The target, the C-terminal domain of mouse glutathione S-transferase A2: DMKERALIDMYTEGILDLTEMIGQLVLCPPDQREAKTALAKDRTKNRYLPAFEKVLKSHGQDYLVGNRLTRVDVHLLELLLYVEELDASLLTPFPLLKAFKSRISSLPNVKKFLHPGSQRKPPL

The starting nanobody (VHH): QLQLVESGGGLVQAGGSMRLSCAASGSLEYYLVGWHRQAPGKQRELVAAIGFIRTNYDDSVKGRFTISRDNTKNTVYLQMNSLKVEDTAVYYCAREDFDDGEQTYWGQGTQVTVSS

Computed backbone of the complex, before any changes:
């Protein structure tokens, strides 16, 4: 479905944007890191997570697109794990995303790859 | 239909290094891709996986094996260092394709033999 593909692409770009913002924190000069981390947390809390929470709320379904598992659900799970490592309190206001994280991470093939102890890009 | 072809296997002495390649006929970007191995008489086991952000390794290979991806070549690699005799197995590449009903695409495998 072309509409579903477009949504998958759009959500993937949003996920990539935040992933890159968080991932670059380890590269920033130490004297800038606190300010950049605060900005990343602000954008996470006030821009990106509300947008994905709204998507889930808008249709009430278990997945982002098409009421079925697609790769973008796994990408969002990876992002949510990364956000949790940055600051677990960021997820507190988003019950649908917390439920989503638990649901997707429990899938057999995903569970093997993305259990809580899995490695990520270099540490924050 | 996605095709995966592993290469780079062969004979290597213990302590040595080897890099496996998994070339795909389509994109591996934004998919979960794993390297599995099957030693004689054993079940196939996942040894390394790469997702969008995260990598994961079996404890037996952690610190010695590194999975990586080159999206311009549609290829996933497994760098294997400090090889041990117990790493001897047929190594398989797999892509988990959630977009098409949770299908797993497998390659044909490449033999890795580590001699003492």
């Amino acid at each position: 479905d072309m509409k579903e593909r477009a949504l998958i692409d759009m959500y993937t770009e949003g996920i990539l944007d935040l992933t890159e913002m968080i991932g670059q924190l380890v590269l920033c000069p130490p004297d800038q890191r606190e300010a950049k981390t605060a900005l990343a947390k602000d954008r996470t809390k006030n821009r990106y997570l509300p947008a994905f929470e709204k998507v889930l709320k808008s249709h009430g379904q278990d997945y982002l697109v098409g009421n079925r598992l697609t790769r973008v659900d796994v990408h969002l799970l990876e992002l949510l794990l990364y956000v949790e490592e940055l600051d677990a309190s960021l997820l507190t206001p988003f019950p649908l995303l917390k439920a989503f994280k638990s649901r997707i991470s429990s899938l057999p093939n995903v569970k093997k790859f993305l259990h809580p102890g899995s490695q990520r890009k270099p540490p924050l | 239909q996605l095709q995966l072809v592993e290469s780079g296997g062969g004979l290597v002495q213990a302590g040595g290094s080897m890099r496996l390649s998994c070339a795909a006929s389509g994109s591996l970007e934004y998919y979960l891709v794993g390297w599995h191995r099957q030693a004689p008489g054993k079940q196939r086991e996942l040894v390394a996986a790469i997702g969008f952000i995260r990598t994961n390794y079996d404890d037996s290979v952690k610190g010695r094996f590194t999975i990586s991806r080159d999206n311009t070549k549609n290829t996933v690699y497994l760098q294997m260092n400090s090889l041990k005799v117990e790493d001897t197995a047929v190594y398989y590449c797999a892509r988990e394709d959630f977009d098409d009903g949770e299908q797993t695409y497998w390659g044909q495998g490449t033999q890795v033999t580590v001699s003492s």

The site spans several target helices and nearby loops, where hydrophobic residues such as Leu16, Val74 and Phe113 lie among charged ones such as Arg71 and Glu78. The nanobody starts with CDR1 near Arg71 and His75, CDR2 across Glu78, and CDR3 against Leu69 and Val110. Numbering is sequential along each chain and follows no antibody scheme.

All structures and all effects on binding are computed, not measured. Each design is compared with the template, the best sequence up to that point.

V33I/R54S gives a large predicted gain and becomes the template. In CDR2, Arg54 reaches the target's Leu81, Leu114, Ser118 and Arg120 and forms a salt bridge with Glu85. Ser54 gives these up, but keeps the backbone hydrogen bond to the target's Glu78 and adds one from its hydroxyl. In CDR1, Val33 only grazes the target and Ile33 makes no lasting contact. A short donor may suit the nearby carboxylate, though the two mutations cannot be credited separately.

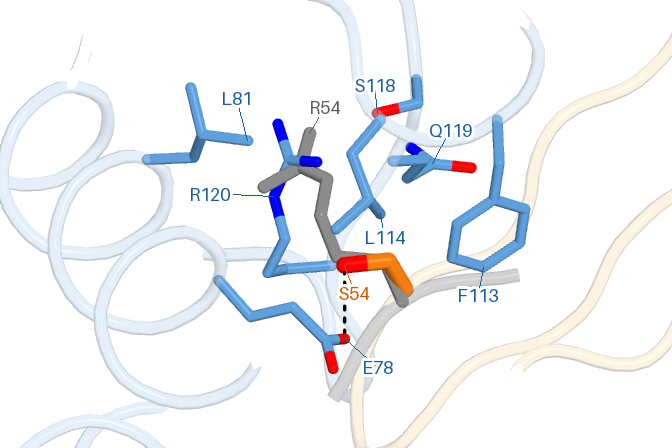
R54S near target Glu78, Leu81 and Ser118, with the old side chain gray, the new one orange and target residues blue. The close-ups each come from a single predicted structure, whose polar contacts are dashed; some don't hold up in repeat predictions, and the text doesn't count them.

With I53Q in CDR2, computed binding drops sharply. Gln53 retains the backbone hydrogen bonds to the target's Glu78 and Lys121 but loses isoleucine's packing against Tyr82 and Arg120. A polar amide is probably a poor substitute for a branched hydrocarbon on this surface.

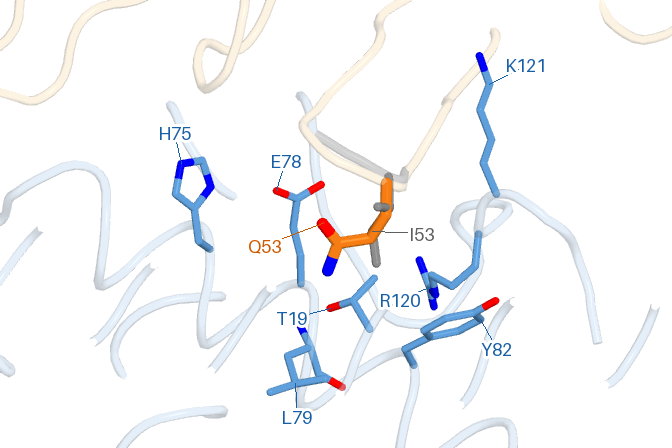
I53Q among target Thr19, Glu78, Tyr82 and Arg120.

F52L, also in CDR2, raises predicted affinity and is carried forward. Like phenylalanine, Leu52 rests on the target's Leu16 and His75 and bonds to Glu78 through its backbone. Elsewhere, binder Asn56 gains packing with Phe113, while binder Tyr30 and Thr55 lose theirs with His75 and Lys121, respectively. The smaller hydrophobe may fit more easily, but the contacts offer no clear explanation.

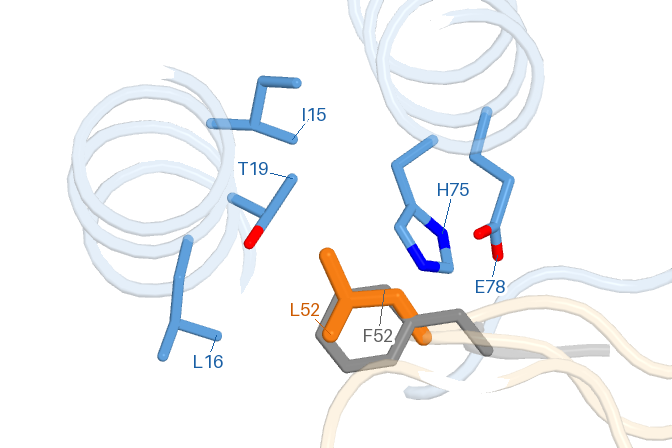
F52L beside target Leu16, His75 and Glu78.

Y31E/I53K is expected to be a much weaker binder. In the template, CDR1 Tyr31 lies against the target's Arg71, and Ile53 against Thr19, Glu78, Tyr82 and Arg120. Introducing charges plausibly spoils this packing, but the variant cannot be placed reliably, so its contacts are unknown.

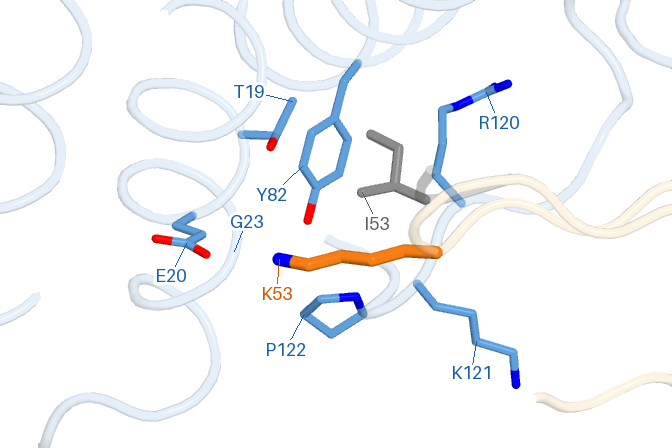
I53K overlaid on the template's pose, near target Thr19, Tyr82 and Arg120.

I53D produces a large predicted loss. The nanobody shifts, and Asp53 leaves isoleucine's partners for the target's Glu13, making a backbone hydrogen bond but bringing two negative charges together. Binder Tyr30 and Leu32 lose contacts too. As with glutamine, the likely cause is the removal of hydrophobic packing at position 53.

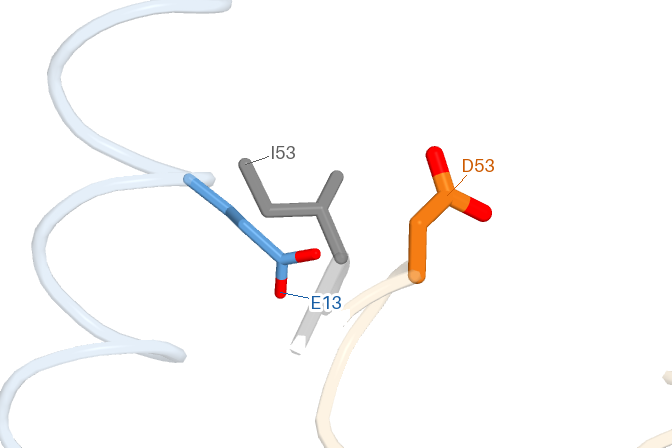
I53D and target Glu13, with the old binder superposed on the new pose.

Predicted affinity is lower for I33V/S54R, which restores two starting residues. Neither side chain at 33 engages the target consistently. Arg54 recovers its salt bridge to the target's Glu85, but serine's hydroxyl bond to Glu78 goes, and neighboring Ile53 loses its hold on Arg120 and Lys121. The salt bridge apparently does not make up for these changes.

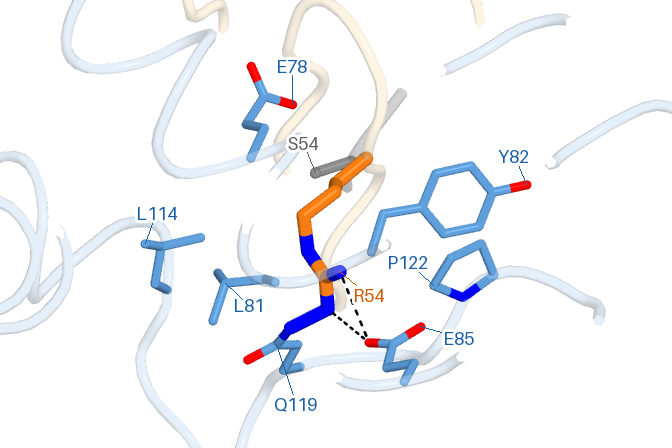
S54R with target Glu78, Leu81 and Glu85.

L32F/G51R sends computed binding far down. In CDR1, Phe32 keeps leucine's contacts with the target's Val74 and His75 but loses Phe113. In CDR2, where Gly51 hardly meets the target, Arg51 pairs with Glu78 and contacts Phe113, yet sits near the positive Arg120. Binder Ile53 and Asn56 also lose hydrogen bonds to Lys121 and His115, respectively. Crowding and repulsion may both contribute.

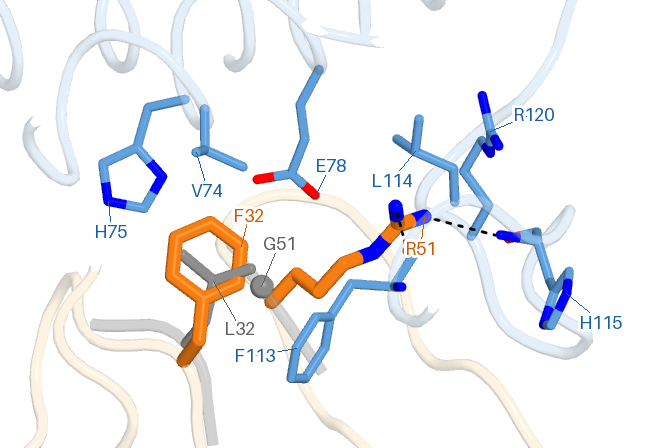
L32F/G51R amid target Val74, Glu78, Phe113 and Arg120.

F98Y in CDR3 leaves predicted affinity about the same, and the template keeps Phe98. Both rings cover the target's Leu69, Val74 and Val110. Tyrosine trades Phe113 for Thr70 and Asn109, hydrogen bonding to the latter's backbone. The patch seems to accept either ring, with no net benefit from the extra bond.

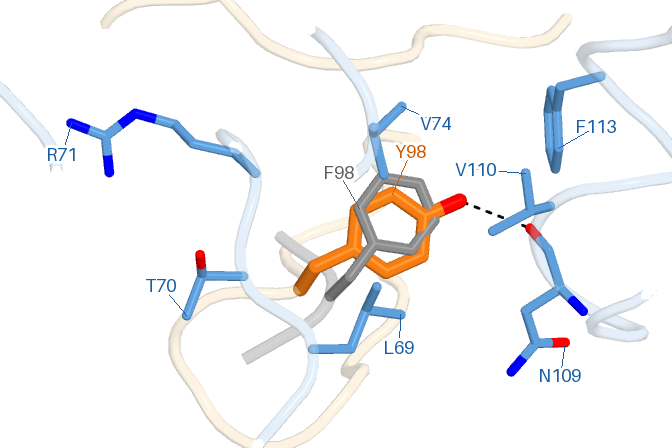
F98Y against target Leu69, Val74, Asn109 and Val110.

L52W/D97T brings a predicted loss. Trp52 stays on the target's Leu16 but exchanges His75 for Thr19 and Glu20. In CDR3, Asp97 only brushes the target's Arg71, and Thr97 has no stable partner. The indole may be too bulky for leucine's place, although an effect of Thr97 on the loop cannot be excluded.

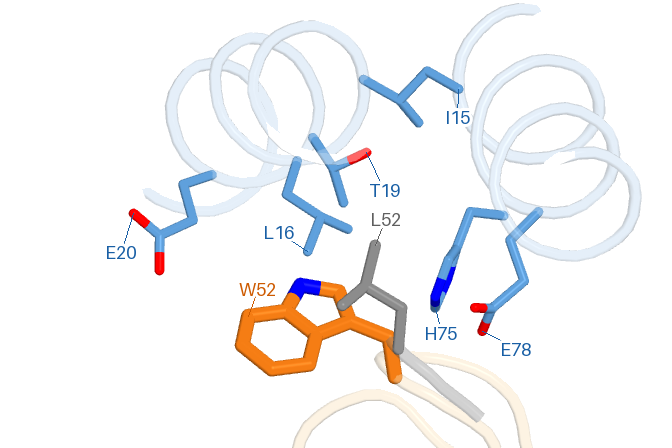
L52W near target Leu16, Thr19, Glu20 and His75.

For E29R/S54R, computed binding goes down. In CDR1, Glu29 has no regular partner, whereas Arg29 forms a salt bridge with the target's Glu20. Arg54 again reaches Glu85 at the expense of the hydroxyl bond to Glu78, and the binder's Arg69 comes near the like-charged target Lys121. This second loss involving Arg54 suggests that serine suits the position better, without isolating its effect.

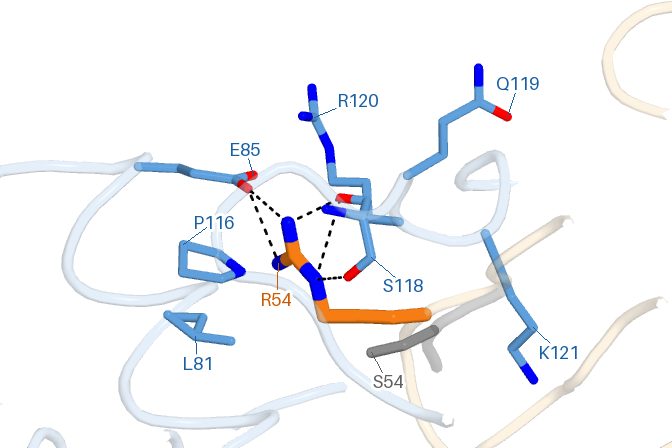
S54R beside target Leu81, Glu85 and Ser118.

L52W/F98W has far lower predicted affinity. It enlarges both Leu52, which sits on the target's Leu16 and His75, and Phe98, which covers the patch around Val74. The indoles may overfill these sites, but modelling yields no dependable arrangement in which to check this.

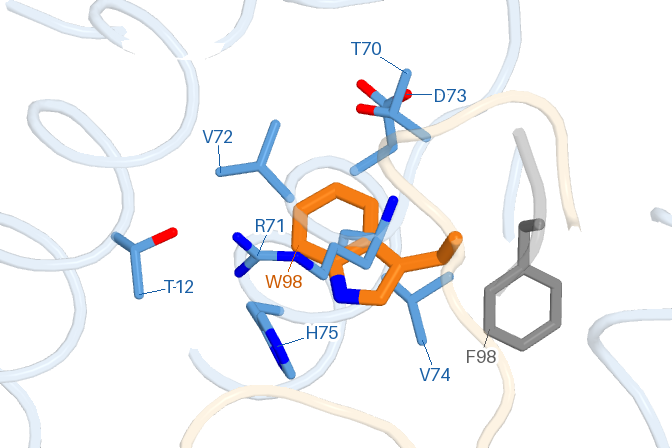
F98W overlaid on the template's pose, near target Thr70, Arg71 and Val74.

E29R/Y30T is expected to be a stronger binder and becomes the template. Arg29 replaces the unengaged glutamate and this time pairs with the target's Glu13. Thr30 loses tyrosine's contact with Leu16 but preserves its packing on Thr12 and its backbone bonds to Arg71 and His75. The target's Arg71 also gains a hydrogen bond from Tyr31 and packing from Phe98. Charge complementarity, a better seated CDR1, or both could account for the gain.

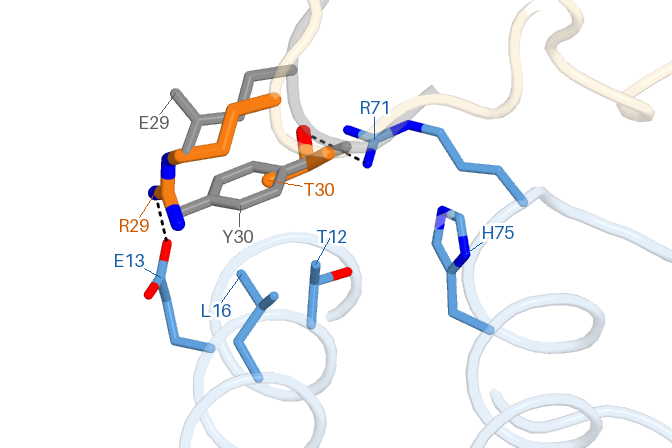
E29R/Y30T with target Thr12, Glu13, Arg71 and His75.

Y31I/D99T lowers computed binding. Ile31 loses tyrosine's hydrogen bond and packing with the target's Arg71. In CDR3, Asp99 forms a salt bridge with the target's Arg68 and touches Thr70, whereas Thr99 merely skims Leu69. Binder Asp97 also loses its backbone bond to Arg71. Each mutation deprives a target arginine of a polar partner, so either could be responsible.

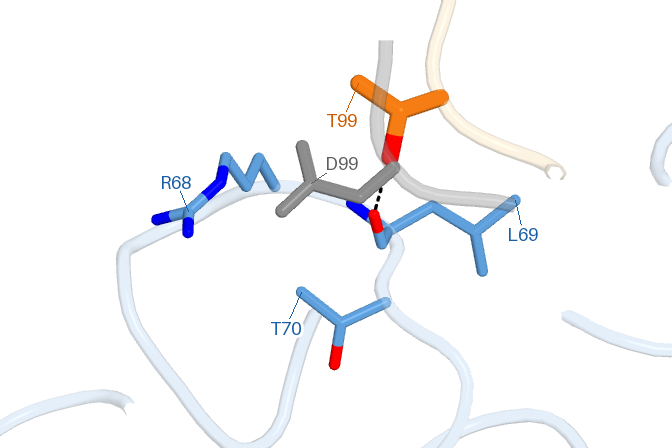
D99T alongside target Arg68, Leu69 and Thr70.

A large predicted loss follows N56H/F98Q. In CDR2, His56 keeps asparagine's hydrogen bond to the backbone of target Lys112 but lacks those to His115 and Ser118. Gln98 contacts only the target's Thr70 and Arg71, abandoning Leu69, Val74, Val110 and Phe113. A polar network and a hydrophobic cluster are disrupted together, and their shares are unclear.

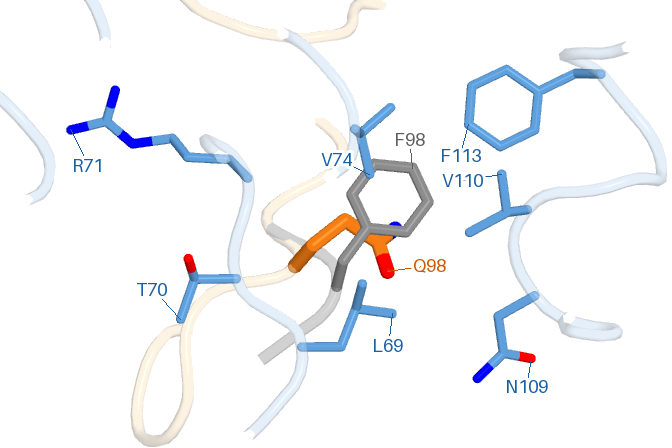
F98Q among target Thr70, Arg71, Val74 and Phe113.

Predicted affinity falls steeply with T30Q/D99W. The mutations lengthen the side chain beside the target's Thr12 and replace the acidic partner of its Arg68 with a bulky ring. Size and lost charge pairing are possible causes, but the modelled complex is too uncertain to supply new contacts.

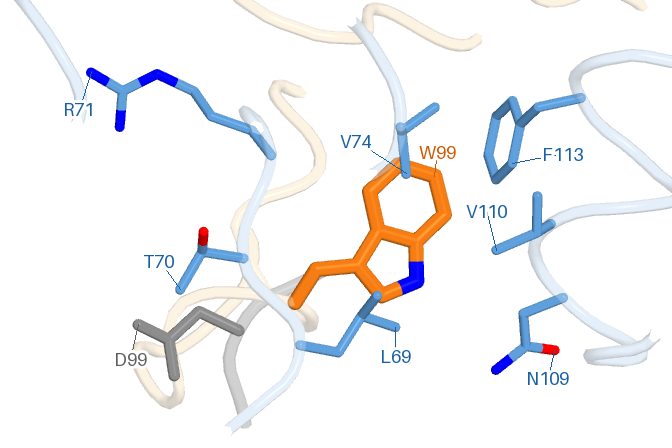
D99W with target Leu69, Thr70 and Arg71.

L52N/F98R is expected to bind far more weakly. The nanobody adopts a different pose, with both positions away from their hydrophobic partners. Asn52 scarcely reaches the target's Met10 and Glu13. Arg98 lies on Met10 and makes a backbone bond to Tyr11, close to the target's positive Lys54. Making both side chains polar probably removes packing that holds the original orientation.

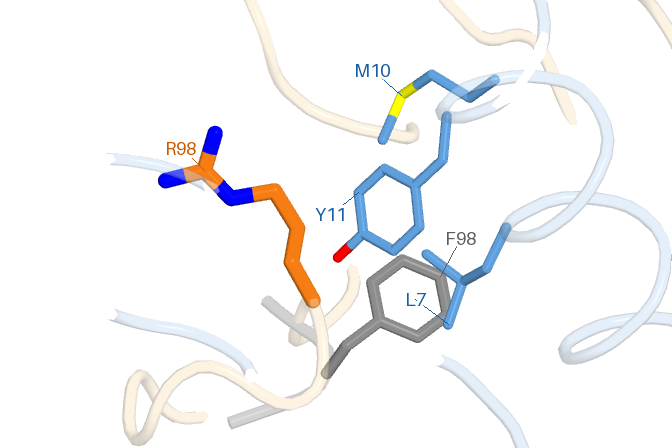
F98R near target Leu7, Met10 and Tyr11, with the old binder superposed on the new pose.

S54E/F98V results in a predicted loss. Glu54 forms a salt bridge with the target's Arg120 but cannot replace serine's hydroxyl bond to Glu78, and binder Ile53 loses contact with Arg120 and Lys121. Val98 still meets the target's Val74 and Phe113 but falls short of Leu69 and Val110. Either the altered CDR2 contacts or the reduced hydrophobic coverage could explain the result.

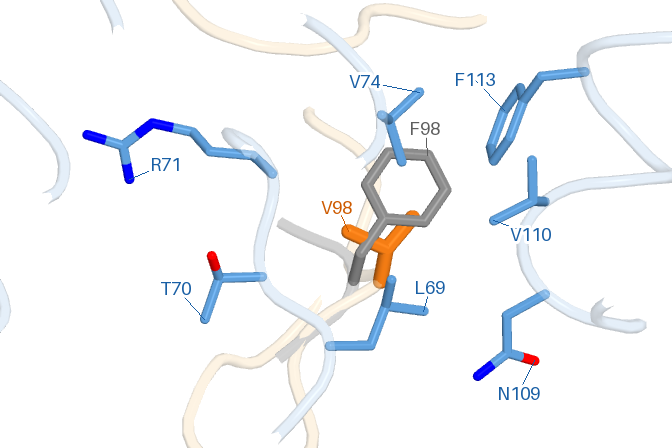
F98V with target Leu69, Val74, Val110 and Phe113.

The best design overall is E29R/Y30T/V33I/F52L/R54S, with a confidently modelled interface and much higher predicted affinity than the start: QLQLVESGGGLVQAGGSMRLSCAASGSLRTYLIGWHRQAPGKQRELVAAIGLISTNYDDSVKGRFTISRDNTKNTVYLQMNSLKVEDTAVYYCAREDFDDGEQTYWGQGTQVTVSS

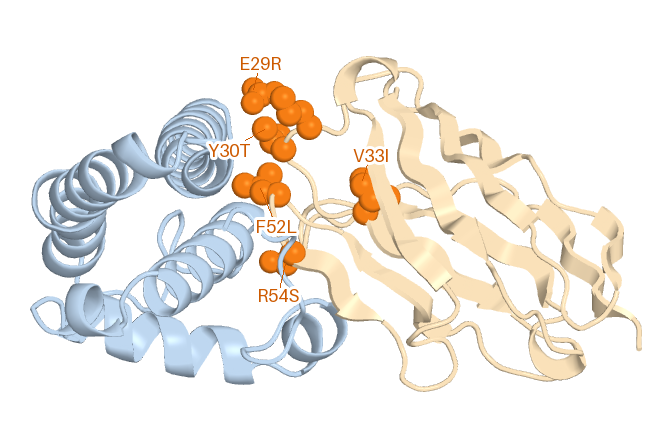
The final complex, with the target pale blue, the binder pale orange and the side chains of E29R/Y30T/V33I/F52L/R54S as orange spheres.

Against this target, the predictions favor a CDR2 whose backbone bonds to the target's Glu78, Gln119 and Lys121 and whose side chains are moderate in size. Single mutations support leucine at binder position 52 and isoleucine at 53. Paired mutations suggest a small hydrogen-bond donor at 54 and asparagine at 56. In CDR3, position 98 does best with phenylalanine or tyrosine over the target's Leu69, Val74 and Val110.

Around this core, and again on evidence from pairs, the favored binder has Arg29 facing the target's Glu13, a compact Thr30 on Thr12, Tyr31 against Arg71 and Asp99 opposite Arg68. The predictions argue against polar or charged residues at 53 and, less directly, at 52 and 98, apart from tyrosine at 98. Designs with tryptophan at 52, 98 or 99, or with long charged side chains at 51 or 54, also fare worse. A new salt bridge is not expected to help when it comes at the cost of existing packing and hydrogen bonds.